Designing an antibody against Paenibacillus Hfq

The target is the RNA chaperone Hfq from Paenibacillus: MNEKNVNVQEYFLNQCRKREIPLKILLKNGVPVSGVLLYFDKFTILIQNNGKQSLLLKNIISTIIPLETIDLPIE

The starting antibody, with its heavy chain (HC) and light chain (LC) each numbered sequentially, is: VH: EVHLVESGGGLVQPGRSLRLSCAASGFTFNTFRMHWVRQAPGKGLEWVSDITRNSDYTGYADSVKGRFTVSRDNAKNSLYLQMNSLRGEDTAIYYCAKFDVFITPSSSRDAVVWGQGTTVTVSS VL: DIQMTQSPILLSASVGDRVTITCRASQSVEDVLNWYQQRTNGSPRLLIYAASSLASGVPSRFSGSGSGTDFTLTINSLQPDDEADYYCQQLFKTSSITFGAGTRLEIK

Every structure and effect described here comes from a computer prediction, and none has been measured.

What happens when the starting design, our first template, takes HC F102N and LC E30A? Predicted binding is greatly reduced. HC F102, in CDR-H3, lies across Hfq P22, L23, K24, S34 and G35. The smaller, polar asparagine keeps the backbone hydrogen bond to Hfq N50 but packs only against S34, while alanine at LC 30 gives up a salt bridge to Hfq K24. Either loss could matter.

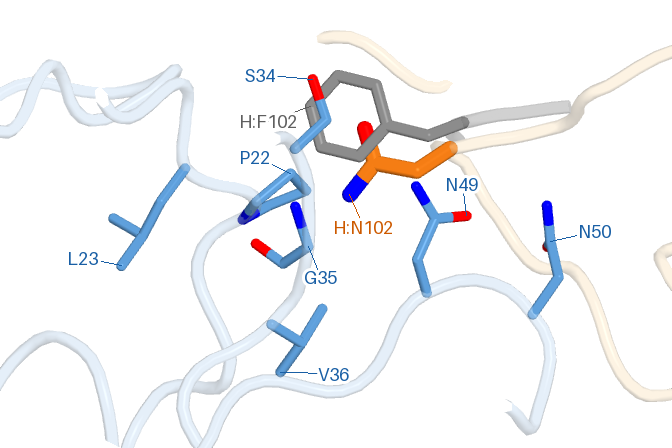
HC F102N near Hfq P22, S34, G35 and N50, with the old side chain in gray, the new one in orange and target residues in blue. Dashes in these pictures mark polar contacts in a single prediction; some don't hold up in repeat predictions, and the text doesn't count them.

What about tryptophans, with HC T52W and HC F102W? The predicted loss is large. In the template, HC T52 in CDR-H2 sits against Hfq R19 and E20. The variant cannot be placed reliably on the target, so crowding at one or both sites is only a guess.

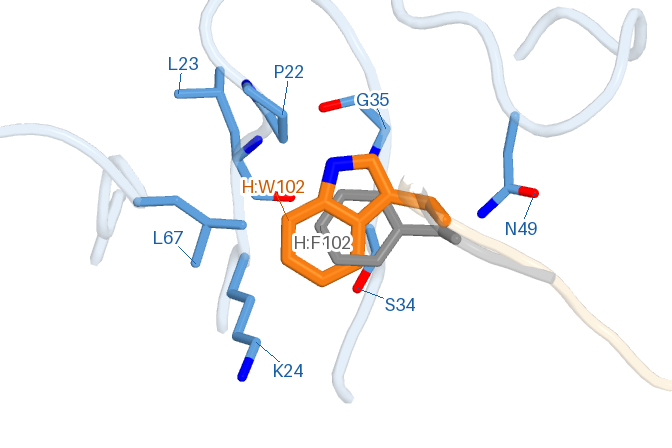
HC F102W, laid onto the template's pose, near Hfq P22, K24, S34 and G35.

How do HC T31D and HC D56F fare? The modelled interaction gets much weaker. HC T31, in CDR-H1, hydrogen bonds to Hfq Q48 through both backbone and side chain. Aspartate keeps the backbone bond but loses the other, and neighboring HC F32 slips off Q48. Phenylalanine at HC 56 adds packing against Hfq K18, yet the pair is not kept.

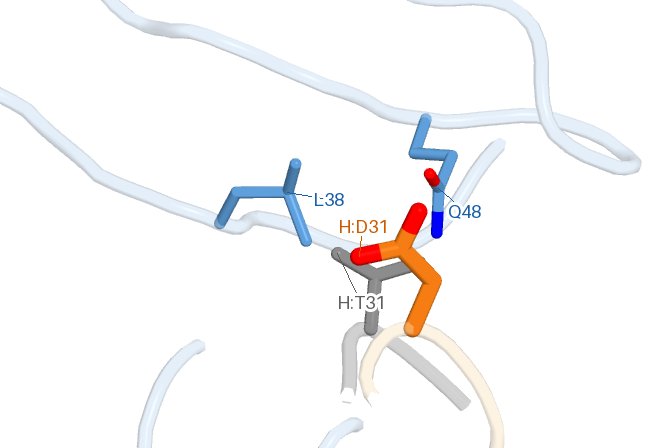
HC T31D beside Hfq L38 and Q48.

And on the other chain, what do LC V32Y and LC T94V do? Predicted binding is improved. Valine at LC 32, in CDR-L1, hardly reaches Hfq L67, whereas the larger tyrosine rests against it. At LC 94, in CDR-L3, valine keeps threonine's contact with Hfq P22 and hydrogen bonds to E68 through its backbone. Better cover of these nonpolar loop residues may explain the gain, and both mutations enter the template.

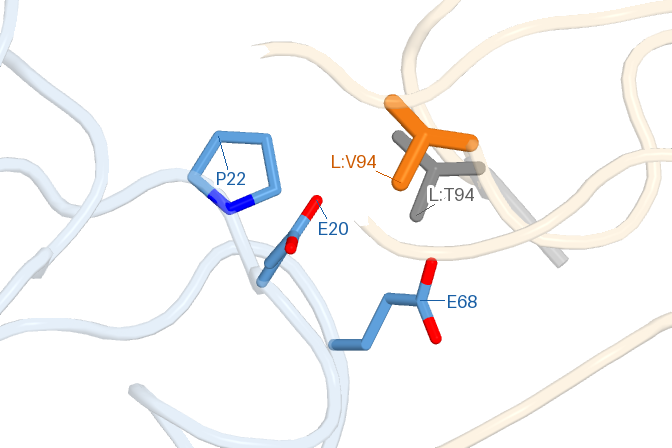
LC T94V with Hfq E20, P22 and E68.

Do HC F32W and HC D56N make a difference? They are predicted to weaken binding. Tryptophan leans on Hfq Q48 just as phenylalanine does, so the larger ring finds no new partner. Asparagine at HC 56 loosens the contact with Hfq K18 and removes a negative charge near that lysine, which may contribute. The template stands.

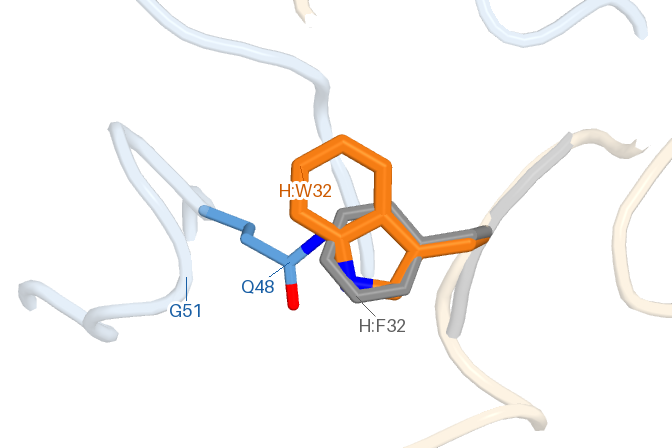
HC F32W near Hfq Q48 and G51.

What comes of HC D100L and HC S107Y, both in CDR-H3? Predicted binding is essentially unchanged. Leucine packs against Hfq N50, which aspartate only grazes, while tyrosine stays against N50 but loses serine's hydrogen bond to it. Added packing may simply offset the lost bond, and neither mutation is kept.

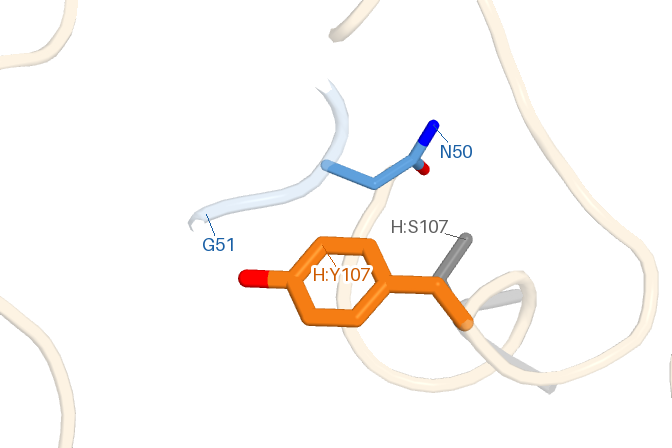
HC S107Y beside Hfq N50 and G51.

Suppose we combine HC T31L with the reversion LC V94T? The pair is predicted to be harmless, with no real gain. Leucine gives up the side-chain hydrogen bond to Hfq Q48, keeps the backbone one and reaches the hydrophobic L38 on a target strand. Threonine at LC 94 makes the same contacts as valine. Both mutations could be neutral, or they could cancel, and the template stays as it is.

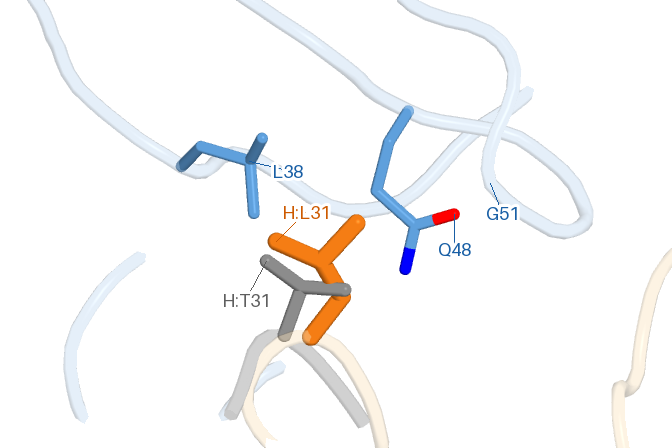
HC T31L with Hfq L38, Q48 and G51.

How does CDR-H3 take HC V101L and HC I103V? The result is a predicted loss. Leucine meets Hfq P22 as valine does, and shortening HC 103 ends its faint contact with Hfq N50. HC S107 also stops packing against N50, but new contacts form elsewhere, so the cause is unclear. Both mutations are dropped.

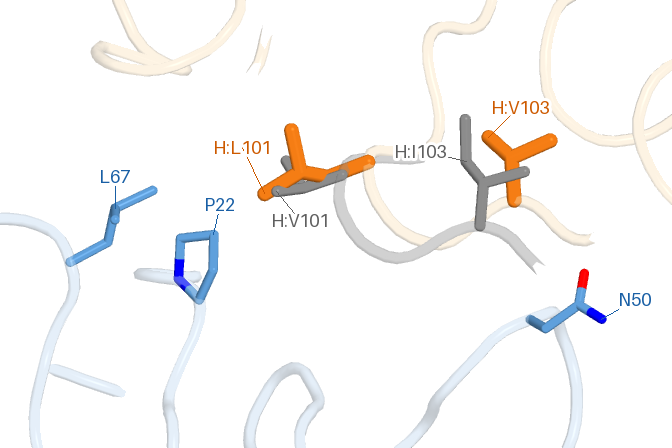
HC V101L and HC I103V near Hfq P22, N50 and L67.

What follows from HC Y57E and LC F92M? The modelled interaction stays about the same. HC Y57, in CDR-H2, lies against K18 and R19 on the target's helix, and glutamate retains only R19. Meanwhile HC D56 gains a salt bridge to Hfq R17, and the flexible methionine settles against Hfq L67, which phenylalanine only brushes. These changes may balance, and the template is retained.

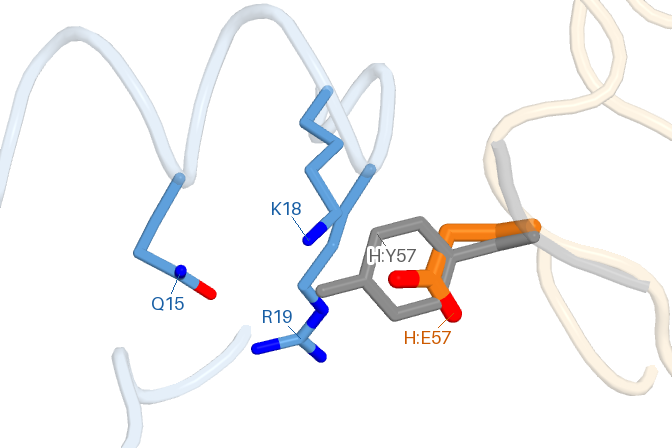
HC Y57E beside Hfq Q15, K18 and R19.

Now what of HC R33K with HC Y57A? They are predicted to be very harmful. HC R33, in CDR-H1, hydrogen bonds to the backbone of Hfq R19 and E20. Lysine has the same charge but loses those bonds, perhaps because it lacks arginine's reach and spread of donors. Alanine also removes most of the packing against the helix, so the blame cannot be assigned to one mutation.

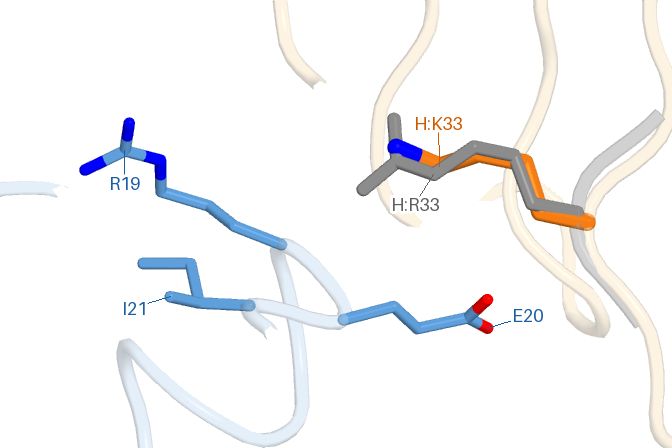
HC R33K near Hfq R19, E20 and I21.

Where do HC R33H and HC F102I lead? Predicted binding falls sharply. No dependable bound arrangement emerges, so there are no new contacts to read. Histidine is plausibly too short for arginine's bonds to the target backbone, and branched isoleucine may be a poor substitute for a flat ring over Hfq P22, S34 and G35.

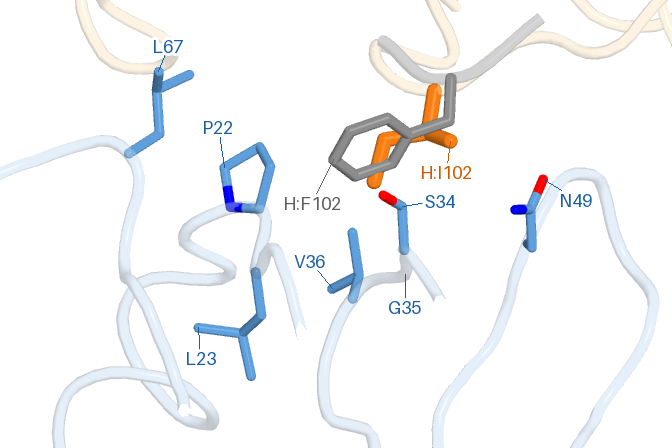
HC F102I with Hfq P22, S34, G35 and L67.

What if HC T31L is paired with LC F92I? The modelled interaction gets stronger. Leucine again reaches Hfq L38 while keeping its backbone bond to Q48, and HC F32 gains contact with Hfq N50 and G51. Isoleucine, like phenylalanine, only skims Hfq L67 and E68. The earlier trial with HC T31L had threonine at LC 94 and phenylalanine at LC 92, so either position could account for the difference. Both mutations join the template.

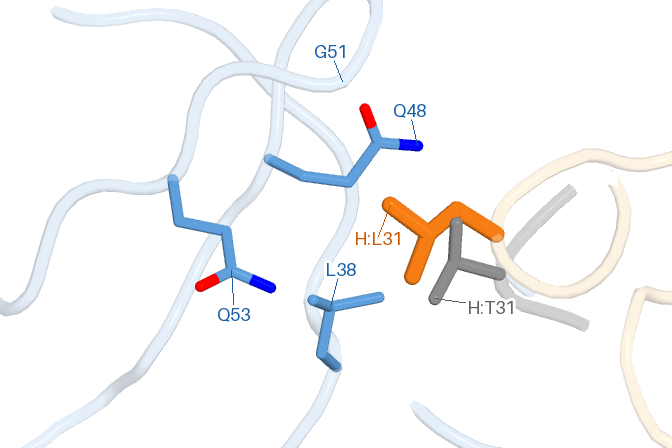
HC T31L among Hfq L38, Q48, G51 and Q53.

What is the effect of HC L31E and HC K98R? Predicted binding is reduced. Glutamate touches Hfq Q48 but loses both the backbone bond to it and the packing against L38, while HC F32 leaves Hfq N50 and G51. Arginine at HC 98 loses lysine's slight contact with N50. Both acids tried at HC 31 appear in predicted losses, suggesting that negative charge suits this partly hydrophobic spot poorly. We keep the template.

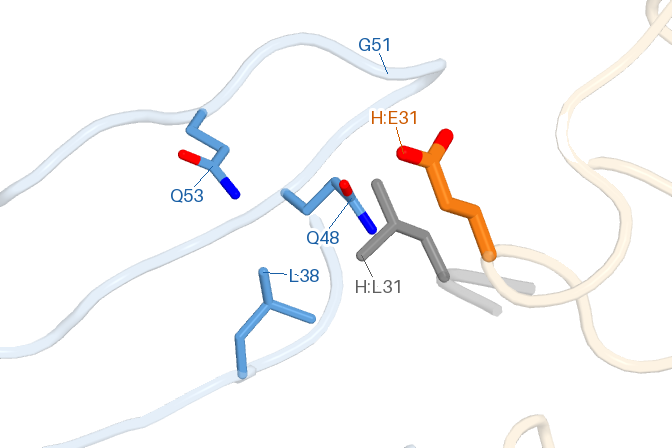
HC L31E among Hfq L38, Q48, G51 and Q53.

How about HC N54L with HC D100N? Together they are predicted to strengthen binding. HC 54 stays at the fringe of Hfq E20 either way. At HC 100, asparagine packs against Hfq N50 and hydrogen bonds to N49 and the N50 backbone, while HC F102 gains a backbone bond to N49 and HC D110 a bond to N50. An amide can donate hydrogen bonds, unlike a carboxylate or the leucine tried earlier, which makes it the likelier contributor. Both mutations are carried forward.

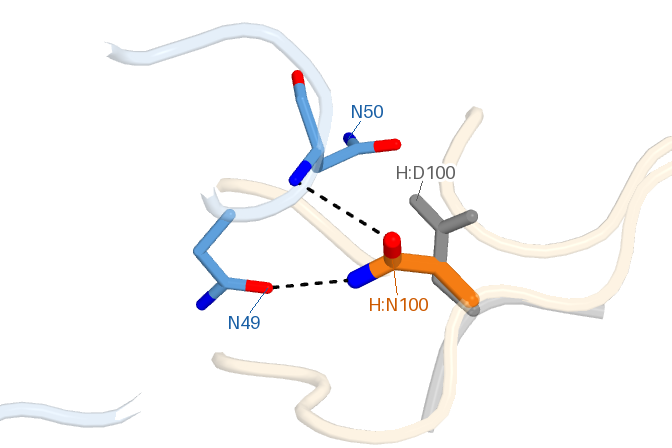
HC D100N beside Hfq N49 and N50.

And what do HC T52Y and LC Y32L bring? The modelled interaction gets weaker. Tyrosine at HC 52 adds packing and a hydrogen bond to Hfq R19, on its backbone, but HC Y57 loses Hfq K18 and HC D56 ends up near the like-charged E20. Leucine at LC 32 still meets Hfq L67, though LC V94 loses its bond to E68. The local gain may come at the cost of displaced neighbors, and neither mutation is kept.

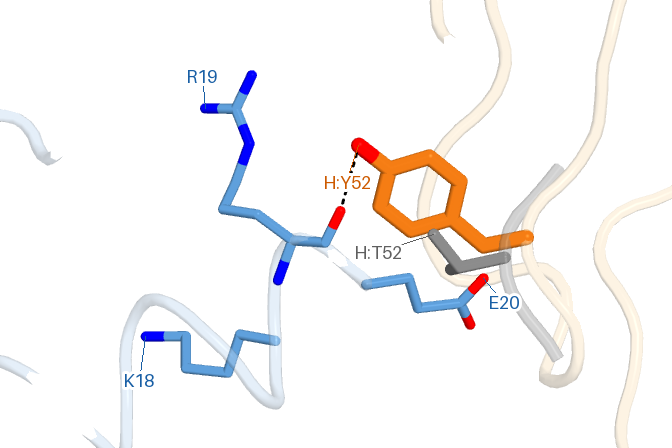
HC T52Y with Hfq K18, R19 and E20.

The best design overall carries HC T31L, N54L and D100N with LC V32Y, F92I and T94V. Its modelled interface is confident, and its predicted binding is greatly improved over the start: VH: EVHLVESGGGLVQPGRSLRLSCAASGFTFNLFRMHWVRQAPGKGLEWVSDITRLSDYTGYADSVKGRFTVSRDNAKNSLYLQMNSLRGEDTAIYYCAKFNVFITPSSSRDAVVWGQGTTVTVSS VL: DIQMTQSPILLSASVGDRVTITCRASQSVEDYLNWYQQRTNGSPRLLIYAASSLASGVPSRFSGSGSGTDFTLTINSLQPDDEADYYCQQLIKVSSITFGAGTRLEIK

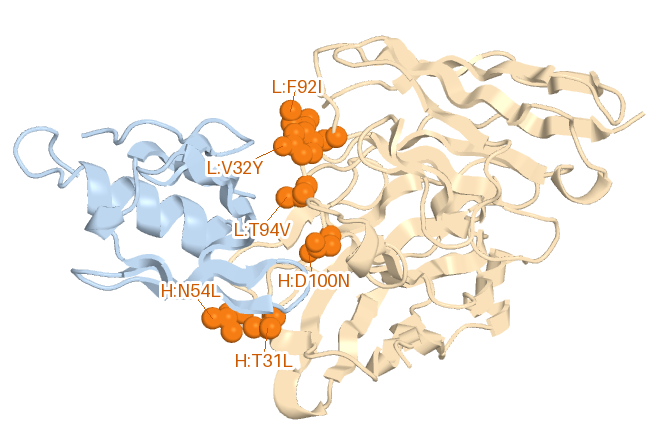
The whole final complex, with Hfq in pale blue, the antibody in pale orange and side chains that differ from the start as orange spheres.

So what does Hfq want from a binder? Mutations came in pairs, so preferences at single positions are inferences. The predictions favor phenylalanine at HC 102 over the patch around Hfq P22, S34 and G35, and arginine at HC 33 to bond with the backbone of R19 and E20. Every variant replacing either shows a large predicted loss. The best design also retains HC R53 against Hfq E20 and L38, HC Y57 against the helix, and LC E30 paired with Hfq K24.

Around that core, the predictions favor leucine at HC 31 for Hfq L38, an amide at HC 100 for N49 and N50, tyrosine at LC 32 for L67, and valines at HC 101 and LC 94 for P22. They argue against acids at HC 31, bulky aromatics at HC 52, and assuming that a similar side chain, such as lysine for arginine or tryptophan for phenylalanine, will do the same job.